# Computed effects of nanobody changes against a DUF3263 domain-containing protein from Williamsia

The target was the DUF3263 domain-containing protein from Williamsia, shown here as a sequence that may be one domain of it.

Target sequence: MYASTRIQQHIARWTPDRYDTAMIEFALQWQYFGGGDAAEIFETFGLPERHYFQRLLGWMSADGVPGVDDDARCRITEVCHRRLAA

Starting nanobody, numbered sequentially along the chain: QVQLVESGGGVVQTGDSLMLSCTVSGHTSNINSMGWFRQTPRKQREFVAAIKVIFGTLIYGNSVKGRFTVSRDNAKNMVYLRMNSLKPEDTAVYFCAVNLRVGVSMLRPENYAYWGQGTQVTVSS

Computed backbone of the complex, before any changes:
């Protein structure tokens, strides 16, 4: 049943807005470096770090994120959990 | 294309307050941040303050935090910089600027696509 939802994802929900895309790209850039520091996240997105990582974790928990392979998704998810636990 | 016009500069004394205004017109729908920078002769532009449009978040340069307030009036497409407790060190040409790019620092002048002409603020000792 949910397989057709995944197949159709690029049609219905595959176009994240410019803001979401930028945050995902930032996460990919910093995935091996602890996710980026709080000051830079605030200077770039205008978000406190908890809000940034909460939004990012929500996306990584959903089906398929454009431009994010399974390895990156798992790595970014781990970073989010670590930053949110601190 | 976006046009910006600053006003409100002038000569004031140490301890005075001053409010700068910036009128923003043209294609404003893609603006992500609006900022104020300042420049003295032979120095690079210094970040003063900015607003992240989507969240209304305010950010300030360390040298002005606590003394300056940035704000906007969406109905009039205006951005303001209220400057309190002015010091001679605040003497500069103040520029209003807008940034259309998401995912870049609001603090960096090279990330801002459109700039006003600047308005001079001079603070006497």
């Amino acid at each position: 049943m949910y397989a057709s939802t995944r197949i159709q994802q690029h049609i219905a929900r595959w176009t994240p807005d410019r803001y979401d895309t930028a945050m995902i790209e930032f996460a990919l850039q910093w995935q091996y470096f602890g996710g980026g520091d709080a000051a830079e996240i605030f200077e770039t997105f205008g978000l406190p770090e908890r809000h940034y990582f909460q939004r990012l974790l929500g996306w990584m928990s959903a089906d398929g994120v454009p431009g994010v392979d399974d390895d990156a998704r798992c790595r970014i998810t781990e970073v989010c959990h670590r930053r949110l636990a601190a | 294309q976006v046009q910006l016009v600053e006003s409100g500069g002038g000569v004031v004394q140490t301890g005075d307050s001053l409010m700068l205004s910036c009128t923003v017109s043209g294609h404003t729908s893609n603006i992500n941040s609006m900022g104020w920078f300042r420049q003295t002769p032979r120095k690079q532009r210094e970040f003063v303050a900015a607003i992240k449009v989507i969240f209304g978040t305010l950010i300030y340069g360390n040298s002005v935090k606590g003394r300056f307030t940035v704000s906007r009036d969406n109905a009039k497409n205006m951005v303001y910089l209220r400057m309190n407790s002015l010091k001679p060190e605040d003497t500069a040409v103040y520029f209003c600027a807008v940034n259309l790019r998401v995912g870049v620092s609001m603090l960096r002048p090279e990330n801002y696509a459109y700039w006003g002409q600047g308005t001079q603020v001079t603070v006497s000792s």

All structures and binding effects below were computed, not measured.

## 1. I54P and G103I

The first mutant combined I54P in CDR2 with G103I in CDR3. Predicted affinity fell sharply, and the starting design remained the running best. In that design, I54 packed on target Y19, while G103 made only slight contact with target A22, T44 and F45. The mutant gave no reliable binding arrangement. Proline's rigidity and isoleucine's added bulk could each have disturbed a loop, but the pair was not separated.

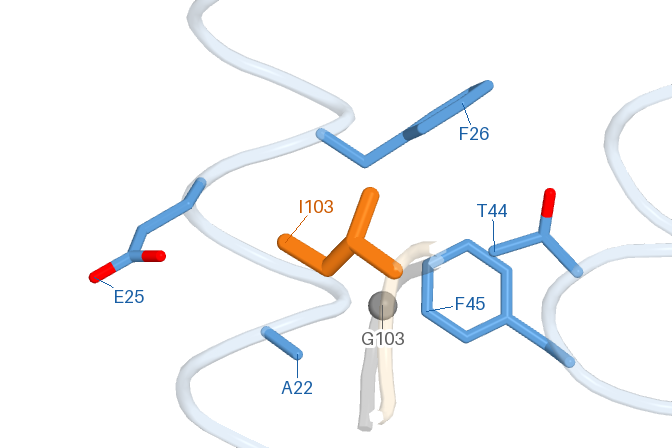
Close-up of G103I near target A22, T44 and F45, with the old side chain in gray, the new one in orange and the target's residues in blue. These views use one predicted model apiece and draw its polar contacts as dashes; the text counts only contacts that most of the models share.

## 2. V102D and G103S

Two neighboring CDR3 residues were altered together, V102D and G103S. The result was a large predicted loss, so the starting design was kept. V102 had packed on target R18, Y19 and A22, beside the light contacts of G103. Neither new residue could be placed with confidence. Putting a charged side chain where a nonpolar one had packed on A22 and Y19 probably hurt, although the share owed to G103S is unknown.

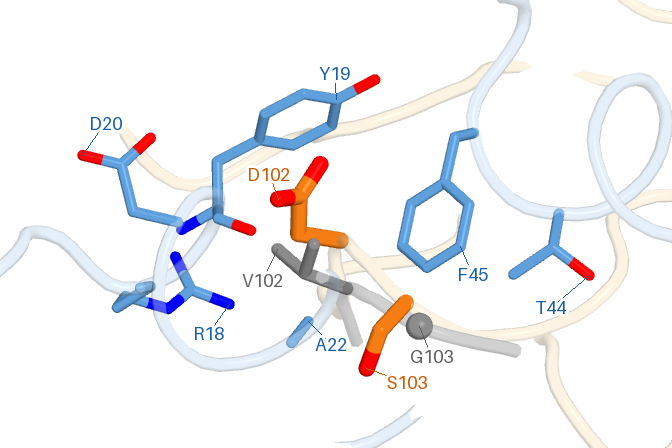
Close-up of V102D and G103S, laid onto the earlier design's pose, with target R18, Y19, A22, T44 and F45.

## 3. K52F

The change was K52F, in CDR2. This mutant outperformed the starting design in silico and became the running best. K52 had packed on target Y19 and F45, and its side chain had hydrogen-bonded to the backbone of T44. F52 gave up that hydrogen bond but kept both packing contacts and added G46. An aromatic ring likely suited the aromatic neighbors Y19 and F45 better than a flexible, charged lysine.

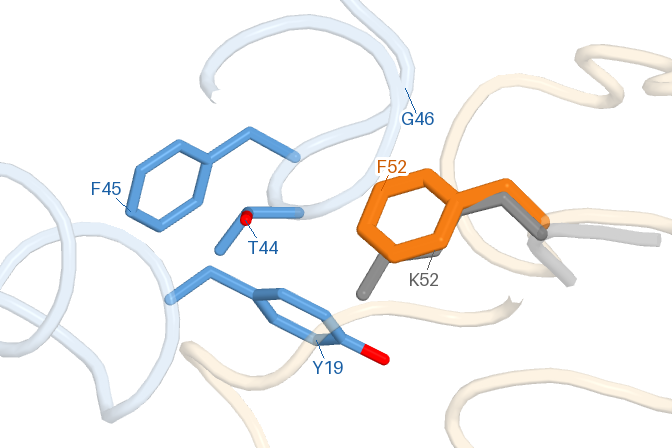
Close-up of K52F with target Y19, T44, F45 and G46.

## 4. M106P

M106P was a single change in CDR3. Predicted affinity dropped heavily, leaving the K52F design as the running best. M106 had formed a hydrogen bond between its own backbone and that of target E43, and no dependable pose was found once it was replaced. Proline lacks the backbone N–H of other residues and stiffens the chain, which probably made this backbone pairing hard to keep.

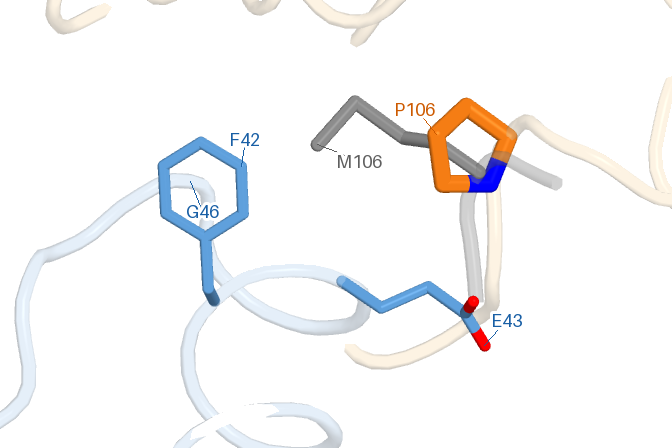
Close-up of M106P with target F42, E43 and G46.

## 5. N32G and F52W

This mutant paired N32G in CDR1 with F52W in CDR2. It underperformed the running best in silico, which therefore stood. W52 still packed on target Y19, F45 and G46, added T44, and gained a side-chain hydrogen bond to the backbone of F45. G32, by contrast, lost the slight contact N32 had made with R18. The richer contacts of W52 do not explain the loss, and the two changes were not tested apart.

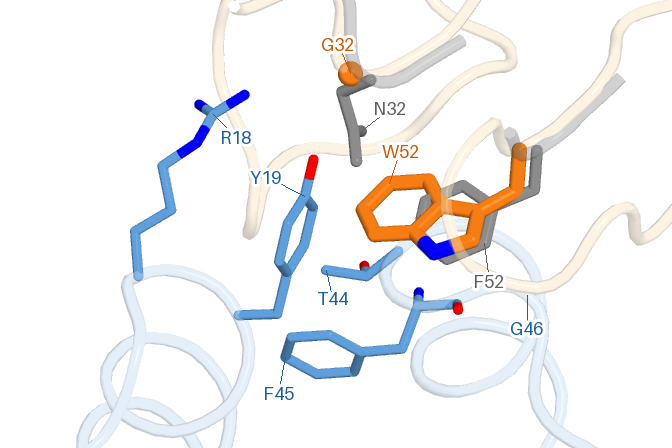
Close-up of F52W and N32G with target R18, Y19, T44, F45 and G46.

## 6. V102L

Here V102 in CDR3 was changed alone, to leucine. A predicted loss followed, plain but not drastic, and the running best was unchanged. L102 still packed on target R18 and Y19 but no longer on A22, and the backbone hydrogen bond from binder N30 to R18 disappeared. Leucine is as greasy as valine but larger, so size was probably the problem.

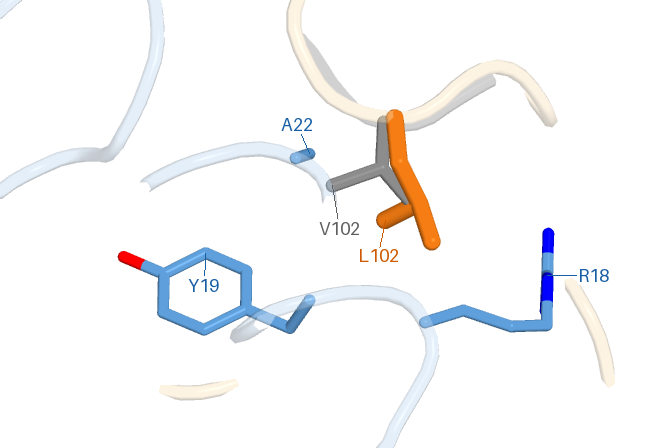
Close-up of V102L with target R18, Y19 and A22.

## 7. F52L and G103Y

F52L in CDR2 was combined with G103Y in CDR3. Predicted affinity fell by a large margin, and the running best held its place. F52 had packed on target Y19, F45 and G46, and G103 had lightly touched A22, T44 and F45. Neither replacement settled into a trustworthy position. Tyrosine is far bulkier than glycine and may have crowded the site, but the loss of the ring at 52 may also have contributed.

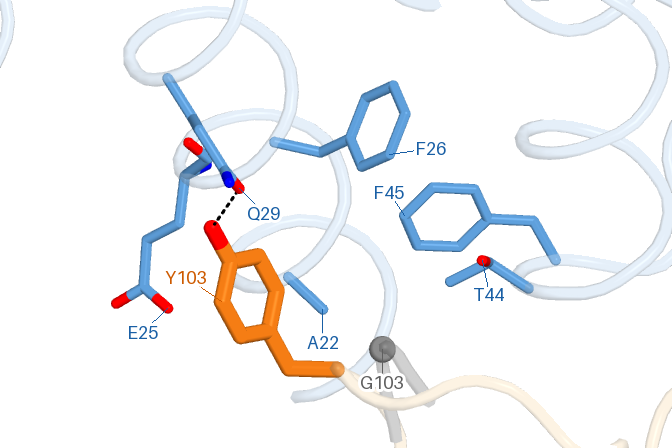
Close-up of G103Y with target A22, T44 and F45 among the residues drawn.

## 8. F55Y

The change was F55Y, in CDR2. Predicted affinity was essentially unchanged, so the running best was retained. F55 had packed on target L47 and R55. Y55 kept both contacts and added a hydrogen bond to R55. The added hydroxyl was evidently tolerated in the model, yet its new bond brought no clear predicted benefit.

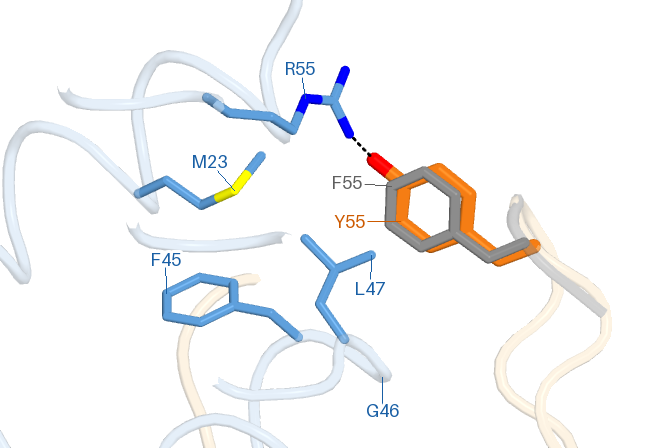
Close-up of F55Y with target L47 and R55 among the residues drawn.

## 9. L58I and S105Y

L58I, in CDR2, was made together with S105Y, in CDR3. The mutant suffered a large predicted loss and was not carried forward. Both original residues were marginal: L58 grazed target F42, and S105 grazed E43 and T44. After the changes, neither had a reliable placement. L58I is a mild swap, whereas S105Y adds a large ring, so crowding by Y105 is the likelier cause, though unproven.

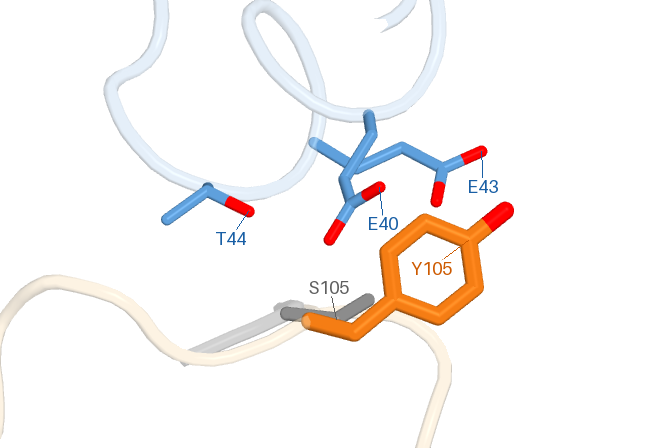
Close-up of S105Y, laid onto the earlier design's pose, with target E40, E43 and T44.

## 10. L58E

L58 was changed alone this time, to glutamate. There was no meaningful shift in predicted affinity, and the running best stayed in place. E58 touched target F42 as lightly as L58 had. Elsewhere, binder F52 gained packing on T44 and lost it on Y19. A side chain with so little contact probably has little say in binding, which would fit the tolerance of even a switch from greasy to charged.

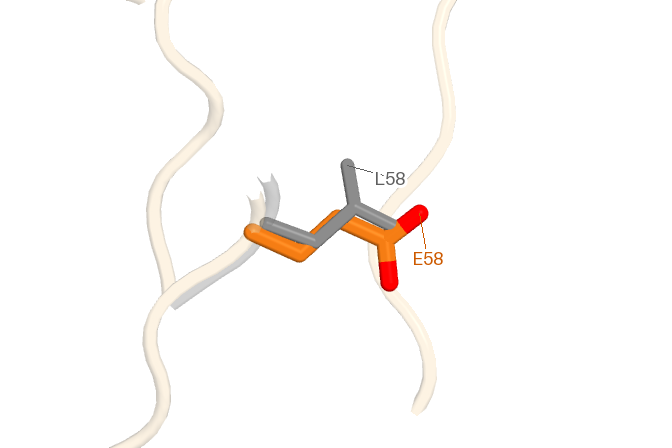
Close-up of L58E, with no target residue near enough to be drawn.

## 11. N32Q and I54Y

This mutant carried N32Q in CDR1 and I54Y in CDR2. It performed about as well as the running best in silico, which was kept. Q32 packed on target Y19 and hydrogen-bonded to it, replacing a faint contact with R18. Y54 kept the packing on Y19 and added a hydrogen bond to D17. Against these gains, binder N30 lost its backbone hydrogen bond to R18, which may have offset them.

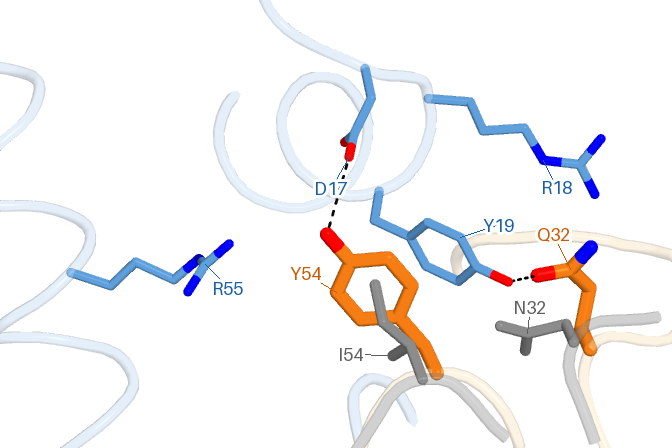
Close-up of I54Y and N32Q with target D17, R18 and Y19 among the residues drawn.

## 12. I31M and F55D

I31M in CDR1 was joined to F55D in CDR2. Predicted affinity held roughly level, and the running best did not change. I31 had no steady target contact, and M31 only brushed R18. F55 had packed on target L47 and R55, while D55 had no steady contact at all. Losing that packing cost little overall; aspartate's negative charge near the positive R55 may have helped, but no direct bond between them was modelled.

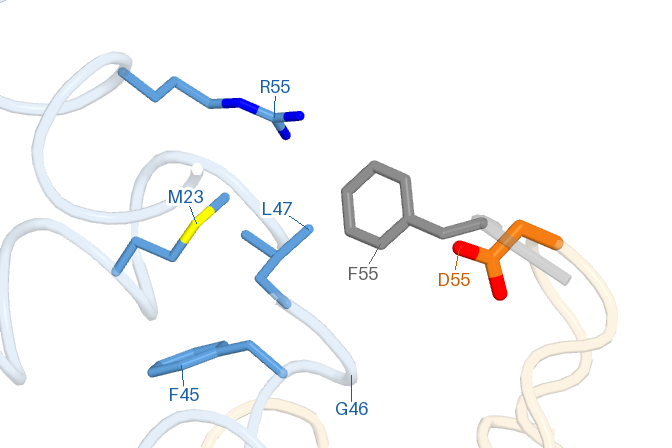
Close-up of F55D with target L47 and R55 among the residues drawn.

## 13. T57R

The change was T57R, in CDR2. It brought a predicted loss of moderate size, so the running best remained. T57 had packed on target F42 and G46, and its side chain had hydrogen-bonded to the backbone of G46. R57 had no confident position. Arginine is much longer than threonine and charged, and probably could not occupy the same small space.

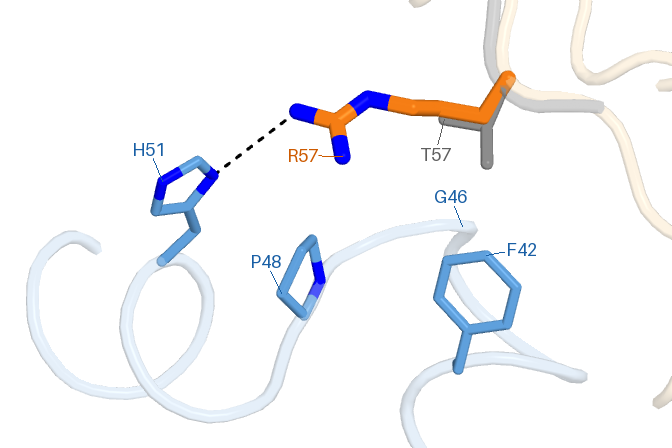
Close-up of T57R with target F42 and G46 among the residues drawn.

## 14. L100W and V102Q

Two CDR3 changes, L100W and V102Q, were made together. Predicted affinity collapsed, and the running best was left as it was. L100 had made a backbone hydrogen bond to target R18, and V102 had packed on R18, Y19 and A22. Neither contact set survived in a dependable pose. Polar glutamine is a poor substitute for valine in such packing, but bulky W100 may have been equally to blame.

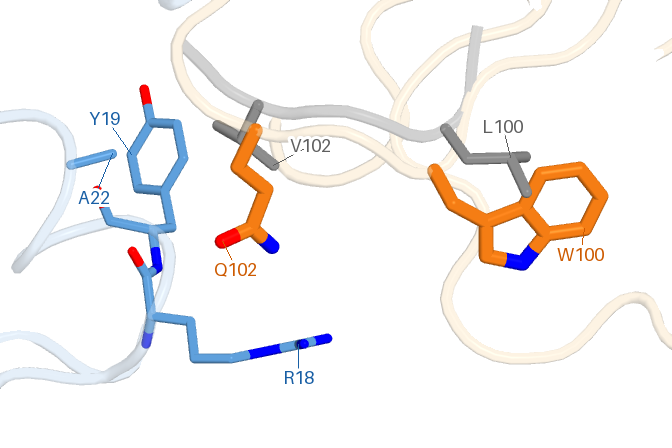
Close-up of V102Q and L100W with target R18, Y19 and A22.

## 15. L107D

L107D was tested by itself in CDR3. The outcome was a severe predicted loss, and the running best stood. L107 had packed on target E43, and D107 found no confident place. Aspartate and E43 are both negatively charged, so repulsion is a likely reason.

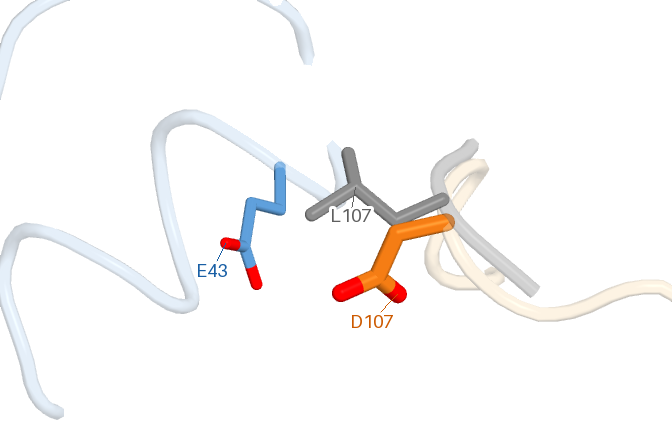
Close-up of L107D with target E43.

## 16. N32V and S105N

The pair was N32V in CDR1 and S105N in CDR3. Predicted affinity rose, and this mutant became the running best. V32 made light contact with target R18 and Y19, where N32 had touched only R18. N105 did more: it hydrogen-bonded to E40 and E43 and packed on E43, while binder R108 formed a salt bridge with E40. Polar asparagine suits these acidic residues, but the share owed to each change is unresolved.

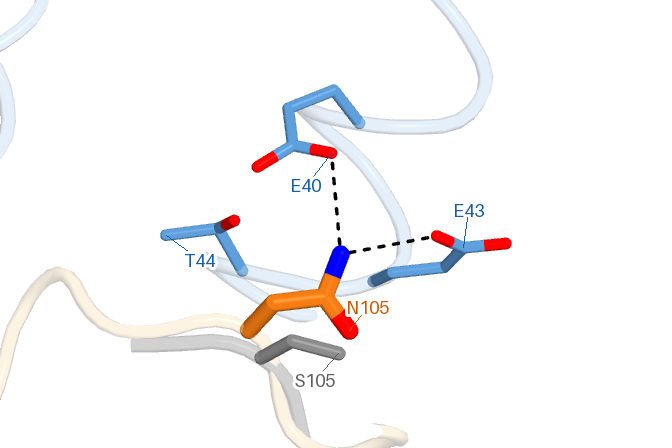
Close-up of S105N with target E40, E43 and T44.

## 17. F55R

F55 in CDR2 was changed to arginine. The mutant fell far behind in silico, leaving the N32V and S105N design as the running best. In that design F55 packed on target M23, L47 and R55, whereas R55 of the binder had no reliable pose. The new arginine would sit near the target's own R55, and like charges repel. That reading also fits the tolerance of tyrosine and, alongside I31M, of aspartate.

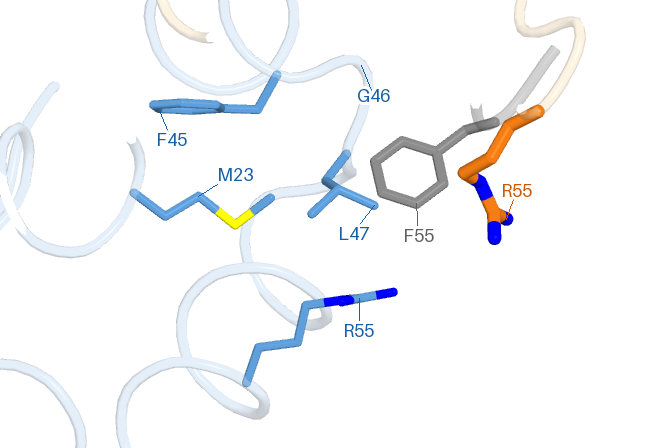
Close-up of F55R, laid onto the earlier design's pose, with target M23, L47 and R55 among the residues drawn.

## 18. N30S and F52N

N30S in CDR1 accompanied F52N in CDR2. Predicted affinity stayed about the same, and the running best was kept. S30 preserved the backbone hydrogen bond to target R18, as a bond that does not use the side chain can. N52 lost the packing of F52 on Y19, F45 and G46 but made a side-chain hydrogen bond to the backbone of F45, which may have compensated.

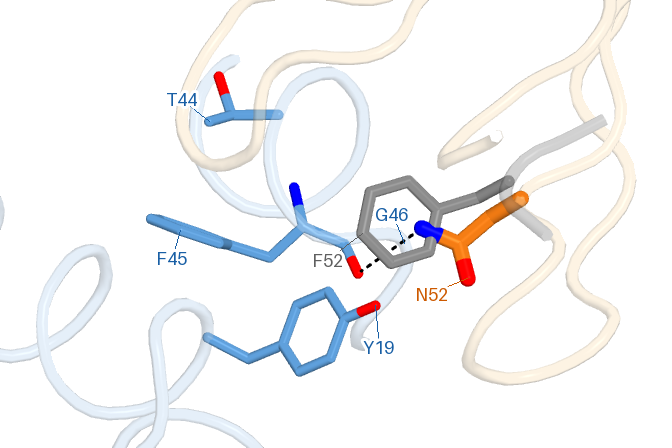
Close-up of F52N with target Y19, T44, F45 and G46.

## 19. I54E

The change was I54E, in CDR2. It gave a predicted gain and replaced the running best. E54 packed on target Y19, just as I54 had, so the listed contacts do not explain the improvement. The negative charge may be favorable near the positive R18, but no salt bridge was modelled.

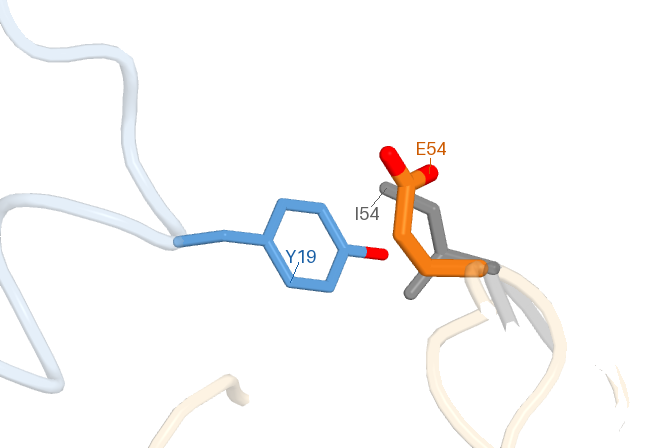
Close-up of I54E with target Y19.

## Final design

The overall best was this last mutant, which carried K52F, N32V, S105N and I54E and was predicted to bind far better than the starting design.

Final nanobody sequence: QVQLVESGGGVVQTGDSLMLSCTVSGHTSNIVSMGWFRQTPRKQREFVAAIFVEFGTLIYGNSVKGRFTVSRDNAKNMVYLRMNSLKPEDTAVYFCAVNLRVGVNMLRPENYAYWGQGTQVTVSS

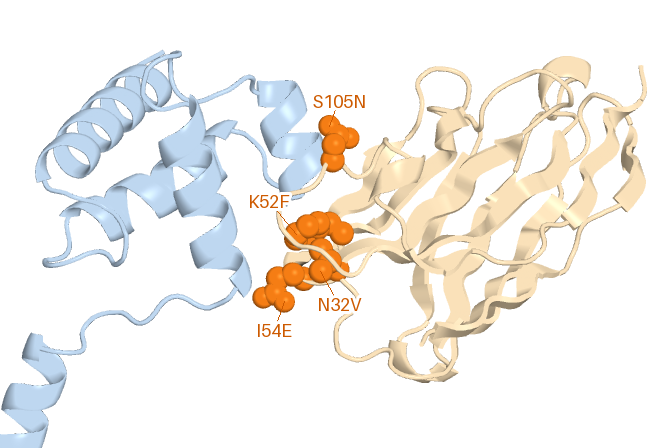
The whole final complex, with the target in pale blue, the binder in pale orange and the side chains that differ from the start as orange spheres.

## What this target wants from a binder

The predictions favor a binder that covers target R18, Y19 and A22, reaches across F42 to L47, and meets the acidic pair E40 and E43.

At the first patch, position 102 favored valine: leucine alone lowered predicted affinity, and aspartate and glutamine each appeared in mutants with large losses. A compact, nonpolar side chain is the safest choice there. Position 54 lay against Y19 and favored glutamate. Tyrosine, tested with N32Q, was neutral, while proline appeared in a failed pair. Residues 30 and 100 reached R18 through their backbones, so loop shape probably matters more than side chain at 30, where serine kept the bond; W100 was never tested alone.

Around F42 to L47, phenylalanine at 52 improved on lysine. It was not irreplaceable, since asparagine, paired with N30S, held level; tryptophan and leucine came only in weaker pairs. Threonine at 57 was favored over arginine, consistent with a small side chain that can hydrogen-bond to the backbone of G46. Position 55 accepted an aromatic residue, and even aspartate alongside I31M, but not arginine, so positive charge near target R55 is best avoided. Position 58 tolerated glutamate and seems to matter little.

Against E40 and E43, the predictions favor polar or positive partners. N105 came with a gain, though paired with N32V, and R108 formed a salt bridge in that design. L107 should not become acidic, and M106 should not become proline, because its backbone pairs with that of E43. Glycine at 103 is the cautious choice: isoleucine, serine and tyrosine all appeared in mutants with large predicted losses, but always beside another change, so its own role remains open.